# Tuning a minibinder against a Nocardiaceae HpcH/HpaI aldolase family protein

The surface this binder covers is rich in alanine. Small methyl side chains line one face of a target helix, next to a tryptophan and a serine from another, and polar and acidic residues lie around them. The target is an HpcH/HpaI aldolase/citrate lyase family protein from Nocardiaceae, possibly just one domain of it, and the binder is a 92-residue miniprotein.

Target sequence: MAVAPRDARSWLLVPGTRTHDLDDTIRRCGPDAVVLDLEDGVAPEDRARARDEVHAWASRGGRAWIRVNAATTADWSVDLEFAARCPGILGVVLAKAESAAQVDATAAALGDFGGGLIALIESATGILEAVSIARSNSLTRLAFGSGDFRHDTAATDDSATVMGARAHLVLASRSAGLPAPIDGPSLAPDVSGLRDYCRRSLTTGLGGMLCVKPDHVRTINTEFAPSPEQVRGARNLLEHRSGSIDGSYLPRLRAAEAVLERARTYRIDPADEAPVSMSR

Starting binder sequence: SRLLRLAREFSEDDDEEVSELGREFLDFLRSGPSGSSSDRRKFAILFMAFYAAVLDASRSSSDPDDAARYARRARALSDSFPEDFAETFRDS

Modelled complex:
């Protein structure tokens, strides 16, 4: 069973012009979601060909999201007409979202599309408008475009400005009843750096990550899921509950239940692993 | 409606693209659009083209007073869209 968009951890971004070995890539790395790019990953003169390539792939049974061009561009309406008619399109990622009007107009232009809509927020303006964007009735999730955001603000990735933007997106998402937002891709050169990046994202309150490198997918899926230790701990707490002991006991029980629900969502079954003693 | 008033204001704007797109949106609004999926889609597309032209004018104008005016109007367009879209198609 595919992971639902609200729960999807890894979001593999692939140029719409590069679909020929995509099925093998998906089978090998197992992304929770695929985003076929018609925006910054495709030169403007290649976008008509990208739509043709995506259509051919989707017609063969492919299933993916499409990143469409910003609402203020000529390609926006062309991309949306394409997305609404193309088989197998699960939803749209609106690039460079900067207002609720852009999100609402995108939903209206999609008509009876029935797929999801993600607002990709990647500018200072978009961050400042994120609460109003999040209130759109049409949204599945928010996503952070960290690269474009750093360019727009001239800030470094470890700055208070960029971390503040992530935190604000978490608050905007939760205040509107949306799931945790999707982080931008890591530029880390190795697995250790990628794990650190994922942990920082998760502890800030984000629930998934865009990636451009297929080799990042398994690490993202692992880091945004409960660890086997967390699952065992949650199971132990629920199996040995003794009622309310203090004011923190009931919240801890609810947190443990949430861990087990996420484990079921991601098909993490402790019975497939060697038993580990919990008591000492 | 506020979008109708803004489209009328810009239909004779000095900026050629703004006036052309403002007129096109105004003509659409005055045509009495139905609640059809096609008309809802056309509303959104024409609105965004007009809005984008006003935004571009705010960023490209060499006169600071003109740039500020276009920026304020782009904000007004953006703020007006949800209510006016809903109201145009309320009984559809």
């Amino acid at each position: 069973m595919a992971v639902a968009p609200r729960d999807a951890r890894s979001w593999l971004l692939v140029p719409g012009t590069r679909t020929h070995d995509l099925d093998d890539t998906i089978r090998r790395c197992g992304p929770d979601a695929v985003v076929l790019d018609l925006e910054d990953g495709v030169a403007p003169e290649d976008r008509a060909r990208a739509r043709d390539e995506v259509h051919a792939w989707a017609s063969r049974g492919g299933r993916a999201w499409i990143r469409v061009n910003a609402a203020t561009t000529a390609d926006w309406s062309v991309d949306l007409e394409f997305a609404a008619r193309c088989p197998g399109i699960l939803g749209v990622v609106l690039a460079k979202a900067e207002s609720a009007a852009q999100v609402d107009a995108t939903a209206a232009a999609l008509g009876d599309f029935g797929g999801g809509l993600i607002a990709l927020i990647e500018s200072a303006t978009g961050i400042l408008e994120a609460v109003s964007i999040a209130r759109s009735n049409s949204l599945t999730r928010l996503a952070f475009g960290s690269g474009d955001f750093r360019h727009d603000t001239a800030a470094t990735d470890d700055s208070a400005t960029v971390m503040g933007a992530r935190a604000h997106l978490v608050l905007a998402s939760r205040s509107a009843g949306l799931p945790a937002p999707i982080d931008g891709p890591s530029l880390a050169p190795d697995v250790s750096g990628l794990r650190d990046y994922c942990r920082r994202s998760l502890t800030t309150g984000l629930g998934g990550m865009l990636c451009v490198k297929p080799d990042h997918v398994r690490t993202i899926n692992t880091e945004f899921a409960p660890s086997p230790e967390q699952v065992r701990g949650a199971r132990n707490l629920l199996e040995h509950r003794s009622g309310s002991i203090d004011g923190s006991y009931l919240p801890r029980l609810r947190a443990a239940e949430a861990v087990l629900e996420r484990a079921r969502t991601y098909r993490i079954d402790p019975a497939d692993e060697a038993p580990v003693s919990m008591s000492r | 409606s506020r979008l109708l008033r803004l489209a009328r204001e810009f239909s004779e704007d000095d900026d050629e693209e703004v006036s052309e797109l403002g007129r096109e949106f105004l003509d659409f609004l005055r045509s009495g659009p139905s609640g059809s999926s096609s008309d809802r889609r056309k509303f959104a597309i024409l609105f965004m083209a007009f809005y984008a032209a006003v935004l571009d004018a705010s960023r490209s104008s060499s006169d600071p007073d003109d740039a500020a005016r276009y920026a304020r109007r782009a904000r007004a367009l953006s703020d007006s869209f949800p209510e006016d879209f809903a109201e145009t198609f309320r009984d559809s």

All the structures and binding outcomes described here come from computation, and none has been measured.

At the start, the binder's third helix lays Arg41, Ala44, Ile45, Met48 and Ala52 against the target. Its fourth helix adds Phe81 and Phe85, along with a salt bridge from Arg75 to target Glu129. Every mutation is in the binder, and each design is built from and compared with the best design so far.

## Design 1: p.Arg40Phe

Binder Arg40, in the third helix, only grazes target Ala108. With phenylalanine in its place, predicted affinity decreases sharply, and the starting design stays ahead.

The ring brushes target Ala108, Ala109 and Gly111 without settling against any of them. Such faint contacts do not explain so large a loss, though trading a charge for a poorly buried aromatic group may contribute.

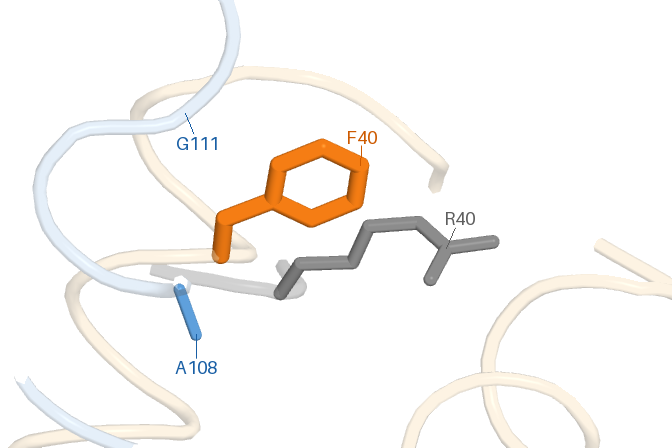
The p.Arg40Phe site, with the old side chain in gray, the new one in orange, and target Ala108 and Gly111 in blue. Only one of the repeated predictions is pictured each time, with dashes for its possible hydrogen bonds; some don't hold up in repeat predictions, and the text doesn't count them.

## Design 2: p.Arg41Asn and p.Phe47His

Binder Arg41 rests on target Ala109 and hydrogen-bonds to its backbone, while binder Phe47, farther along the third helix, just reaches target Ala101. Together the mutations are predicted to be strongly deleterious, and neither is kept.

The binder can no longer be placed reliably on the target. Asparagine may be too short to make the arginine's hydrogen bond, but the more polar ring at position 47 could also be responsible.

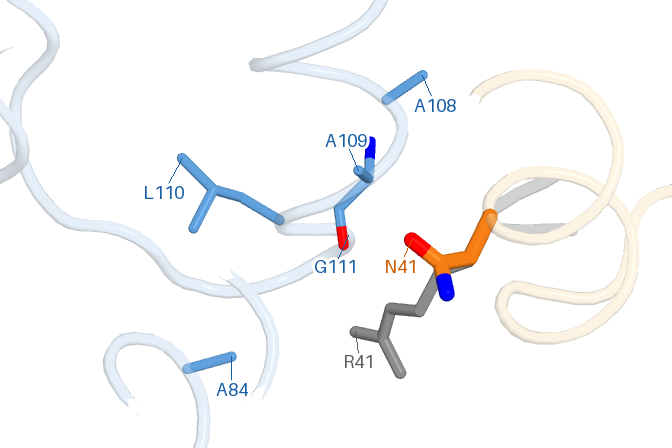
The p.Arg41Asn mutation laid onto the earlier pose, near target Ala84, Ala108 and Ala109.

## Design 3: p.Ile45Leu and p.Phe81Ile

Binder Ile45 in the third helix leans on target Ser77, and binder Phe81 in the fourth lies across target Ala101, Asp104 and Ala105. Both positions stay hydrophobic. Predicted affinity decreases greatly, so the pair is dropped.

No dependable pose emerges. A flat ring plausibly covers these alanines better than a branched isoleucine can, although that effect cannot be separated from the change of shape at position 45.

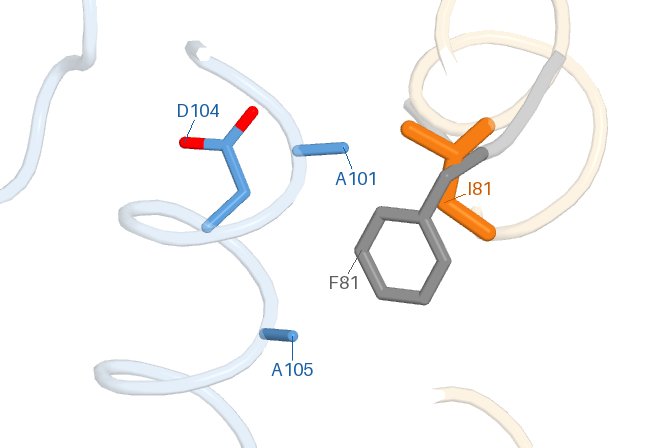
The p.Phe81Ile mutation superimposed on the earlier pose, with target Ala101, Asp104 and Ala105.

## Design 4: p.Pro82Val

Pro82, in the binder's fourth helix, makes glancing contact with target Asp104. Valine here is predicted to be harmful, and the proline stays.

Valine actually sits more snugly against target Asp104, so lost contact is not the explanation. Proline's constrained backbone may help position the binder's nearby Phe81 and Phe85.

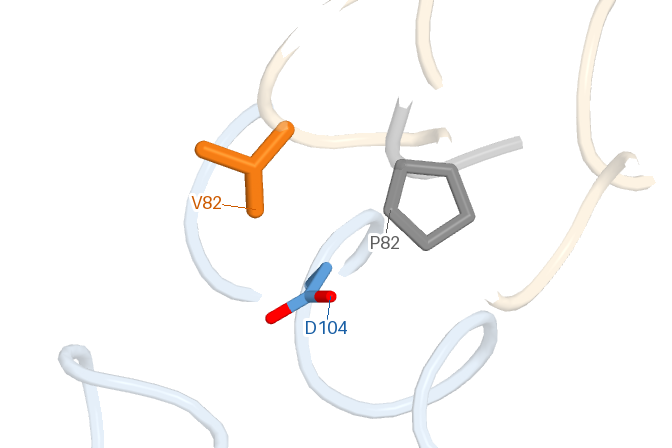
The p.Pro82Val site beside target Asp104.

## Design 5: p.Met48Gln and p.Ser78Tyr

Binder Met48 reaches from the third helix to nestle among target Ala71, Trp76, Gln102 and Ala105. Binder Ser78, in the fourth, skims target Ser99 and Ala101. The combination is predicted to be very harmful and is set aside.

With the binding geometry now uncertain, two causes are plausible. Glutamine puts a polar amide into a largely nonpolar niche, and tyrosine may be too bulky for the serine's space.

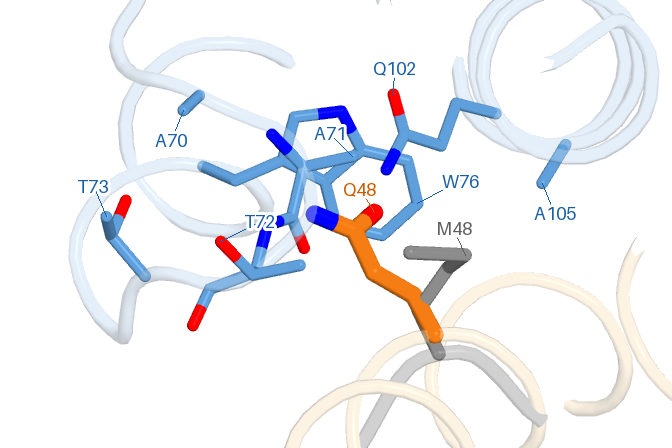
The p.Met48Gln mutation laid onto the earlier pose, among target Ala71, Trp76, Gln102 and Ala105.

## Design 6: p.Arg41Asp

This mutation shortens binder Arg41, which contacts target Ala109 and bonds to its backbone, and reverses its charge. Predicted affinity decreases steeply, and arginine is retained.

The variant has no convincing docked arrangement. Aspartate lacks both the reach and the hydrogen-bond donors to engage a backbone carbonyl as arginine does. A need for a long donor here would also fit the asparagine in design 2.

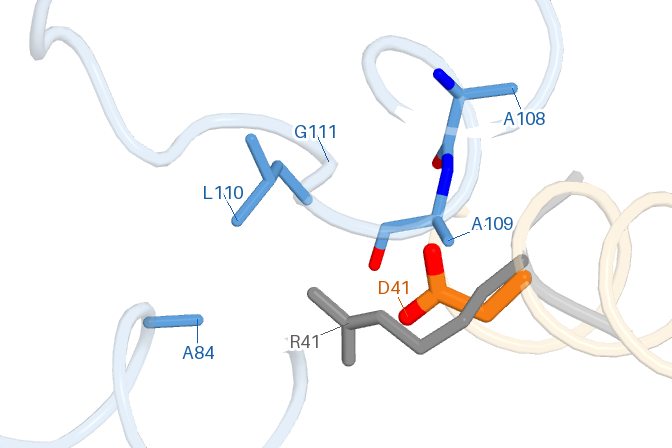
The p.Arg41Asp mutation overlaid on the earlier pose, near target Ala84, Ala108 and Ala109.

## Design 7: p.Arg40Glu and p.Phe81Tyr

Binder Arg40, at the fringe of target Ala108, becomes acidic, and binder Phe81, lying on target Ala101, Asp104 and Ala105, gains a hydroxyl. The result is a large decrease in predicted affinity, and both mutations are discarded.

There is no trustworthy pose to inspect. Glutamate may be repelled by the target's acidic residues, or the hydroxyl may be buried without a partner, and this design cannot distinguish the two.

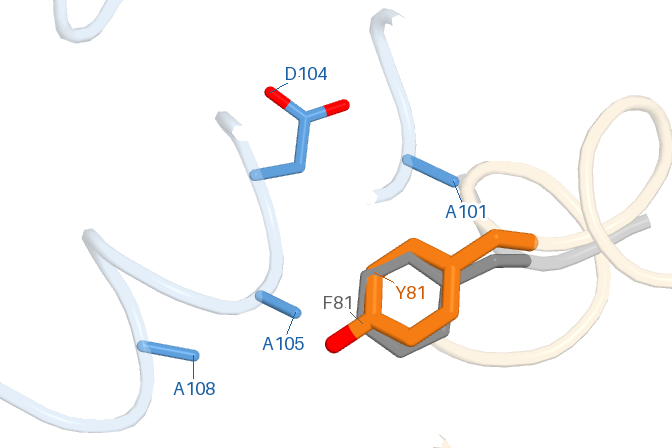
The p.Phe81Tyr site with target Ala101, Asp104, Ala105 and Ala108.

## Design 8: p.Phe85Leu

Phe85, in the binder's fourth helix, presses against target Ala108. The change to leucine is predicted to be highly deleterious, leaving the starting design in place.

The complex loses its well-defined arrangement. Since this is the only mutation, hydrophobicity alone seems insufficient here. The ring's length and breadth are probably needed to meet so small a partner, or to brace the binder's own helices.

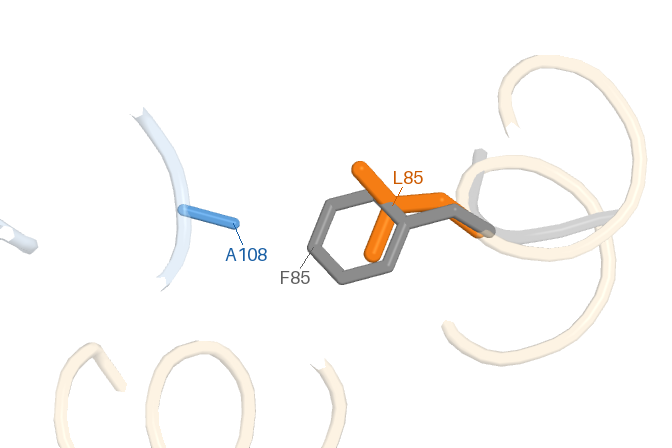
The p.Phe85Leu site opposite target Ala108.

## Design 9: p.Ala44Leu and p.Ile45Ala

Binder Ala44 fits against target Ala105, Ala108 and Ala109, and its neighbour Ile45 meets target Ser77. The mutations shift bulk from one position to the other. Predicted affinity decreases markedly, and neither goes forward.

The binder's placement is again unresolved. Alanine facing alanines lets helices approach closely, so leucine may wedge them apart, while trimming position 45 may cost the contact with the target serine.

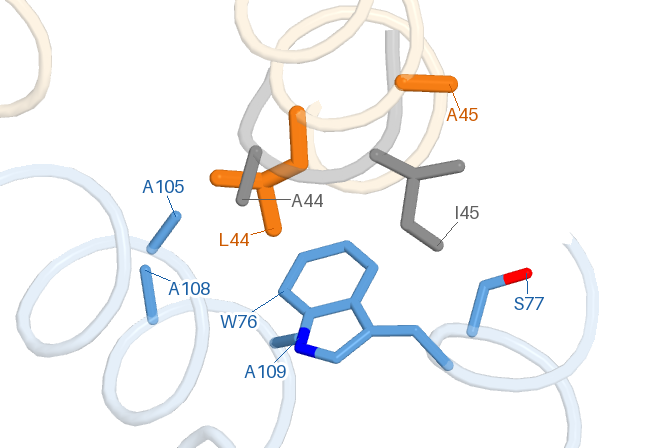
The p.Ala44Leu and p.Ile45Ala sites with target Trp76, Ser77, Ala105, Ala108 and Ala109.

## Design 10: p.Ala52Glu

Binder Ala52 lies one helical turn beyond Met48 and touches target Thr72. Glutamate here is predicted to be beneficial, and this becomes the best design so far.

Binder Glu52 keeps the contact with target Thr72 and adds a hydrogen bond to target Gln102, while binder Met48 loses its packing against target Ala105. The likely explanation is that glutamate's methylenes stand in for the alanine while its carboxylate reaches an amide donor, a gain that outweighs the lost packing.

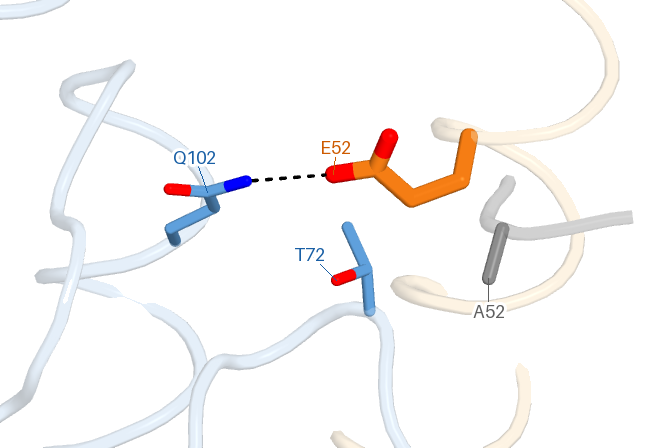
The p.Ala52Glu site with target Thr72 and Gln102.

## Design 11: p.Ile45Leu and p.Phe47Leu

With Glu52 carried forward, leucines replace binder Ile45, which sits on target Ser77, and binder Phe47, which lightly touches target Ala101. The pair is predicted to be severely harmful and is not adopted.

No reliable complex is obtained. Both designs containing Leu45 fare badly, hinting that isoleucine's branching matters, but each carries another mutation that removes a phenylalanine.

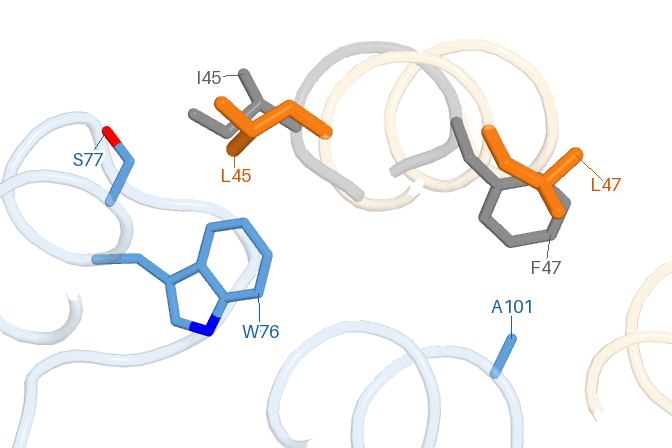
The p.Ile45Leu and p.Phe47Leu sites with target Trp76, Ser77 and Ala101.

## Design 12: p.Phe47Glu and p.Met48Lys

Opposite charges replace binder Phe47, at the edge of target Ala101, and binder Met48, which now lies against target Ala71, Trp76 and Gln102. Predicted affinity decreases by a wide margin, so design 10 remains the best design so far.

The new contacts cannot be assigned with confidence. Burying lysine in the methionine's niche would probably be costly, as suspected for glutamine, and glutamate at position 47 may add its own penalty.

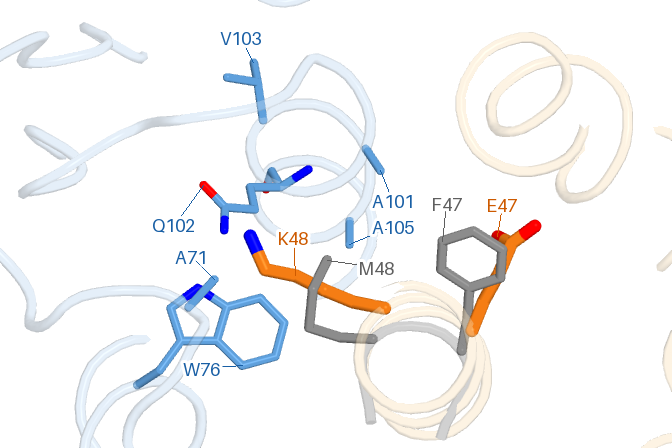
The p.Met48Lys and p.Phe47Glu mutations laid onto the earlier pose, with target Ala71, Trp76, Ala101 and Gln102.

## Design 13: p.Pro82Met

Binder Pro82, in marginal contact with target Asp104, becomes a long, flexible methionine. This is predicted to be deleterious, and proline is kept.

The new side chain lies against target Asp104, and binder Met48 regains target Ala105 while losing target Ala71. As with valine, closer contact at position 82 brings no net reward, which supports a structural role for the proline.

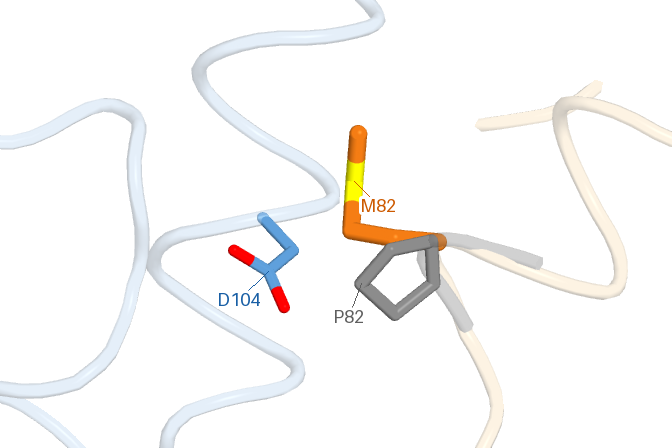
The p.Pro82Met site next to target Asp104.

## Design 14: p.Asp15Asn and p.Leu55Arg

Neither Asp15, in a binder loop, nor Leu55, in its third helix, has a persistent contact with the target. With both mutated, predicted affinity increases, and the pair is kept.

Binder Arg55 forms a salt bridge with target Glu98, whereas binder Asn15 still has no steady partner on the target. The bridge is the more obvious explanation, but neither mutation is tested alone, and both make the binder's net charge more positive, which may suit this acidic site.

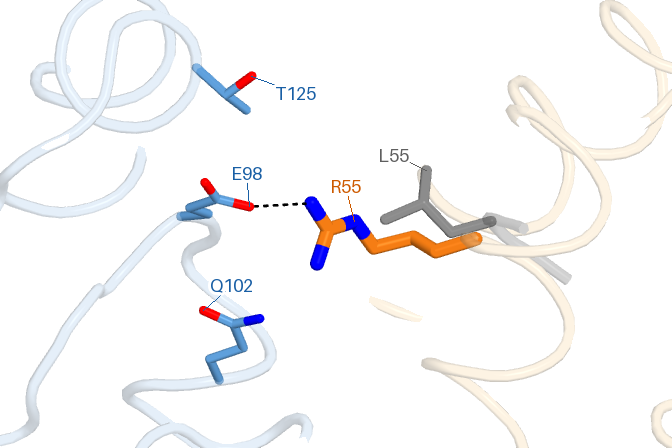
The p.Leu55Arg site with target Glu98, Gln102 and Thr125.

## The resulting complex

Design 14 is the best overall, carrying p.Asp15Asn, p.Ala52Glu and p.Leu55Arg. Its predicted affinity is far higher than that of the starting design, and its interface is modelled with confidence.

Final binder sequence: SRLLRLAREFSEDDNEEVSELGREFLDFLRSGPSGSSSDRRKFAILFMAFYEAVRDASRSSSDPDDAARYARRARALSDSFPEDFAETFRDS

Several unmutated binder residues also engage differently. Arg40 forms a salt bridge with target Asp112, and Arg41 additionally rests on target Glu81. Binder Tyr51 hydrogen-bonds to target Ser99, binder Ser78 bonds to the backbone of target Ala101, and both join binder Phe47 in packing around that alanine. The initial bridge from binder Arg75 to target Glu129 is no longer seen.

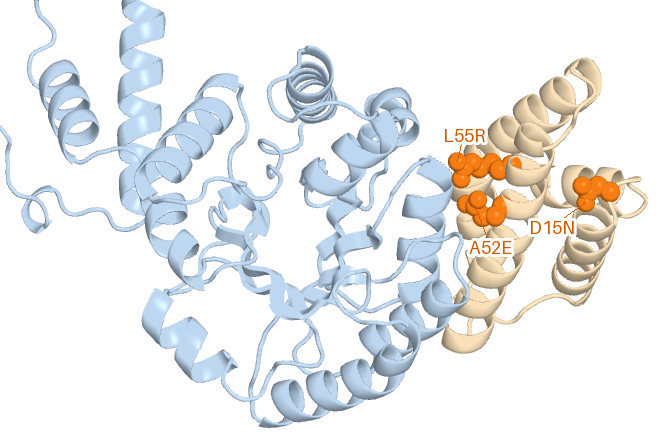
The whole final complex, with the target pale blue, the binder pale orange, and side chains that differ from the start as orange spheres.

## What this target wants from a binder

The predictions favor a close, nonpolar fit at the centre. The binder supplies a small Ala44 against target Ala105, Ala108 and Ala109, a flexible Met48 against target Trp76, and Ile45 against target Ser77, with its Phe81 and Phe85 rings covering the alanine-rich helix. Of these, only Phe85 is tested alone, so the other preferences, like those for binder Phe47 and Ser78, are inferred from contacts and paired mutations.

Around that centre, they favor long polar side chains that can reach a partner. At one end of the binder's third helix, Arg40 meets target Asp112 and Arg41 meets the backbone of target Ala109. Farther along it, Glu52 meets target Gln102 and Arg55 meets target Glu98.

The predictions argue against adding charge or bulk to the centre, shrinking the aromatic rings, or replacing binder Arg40, Arg41 or Pro82. The predicted gains come from designs that leave the central residues intact and add polar contacts at the rim.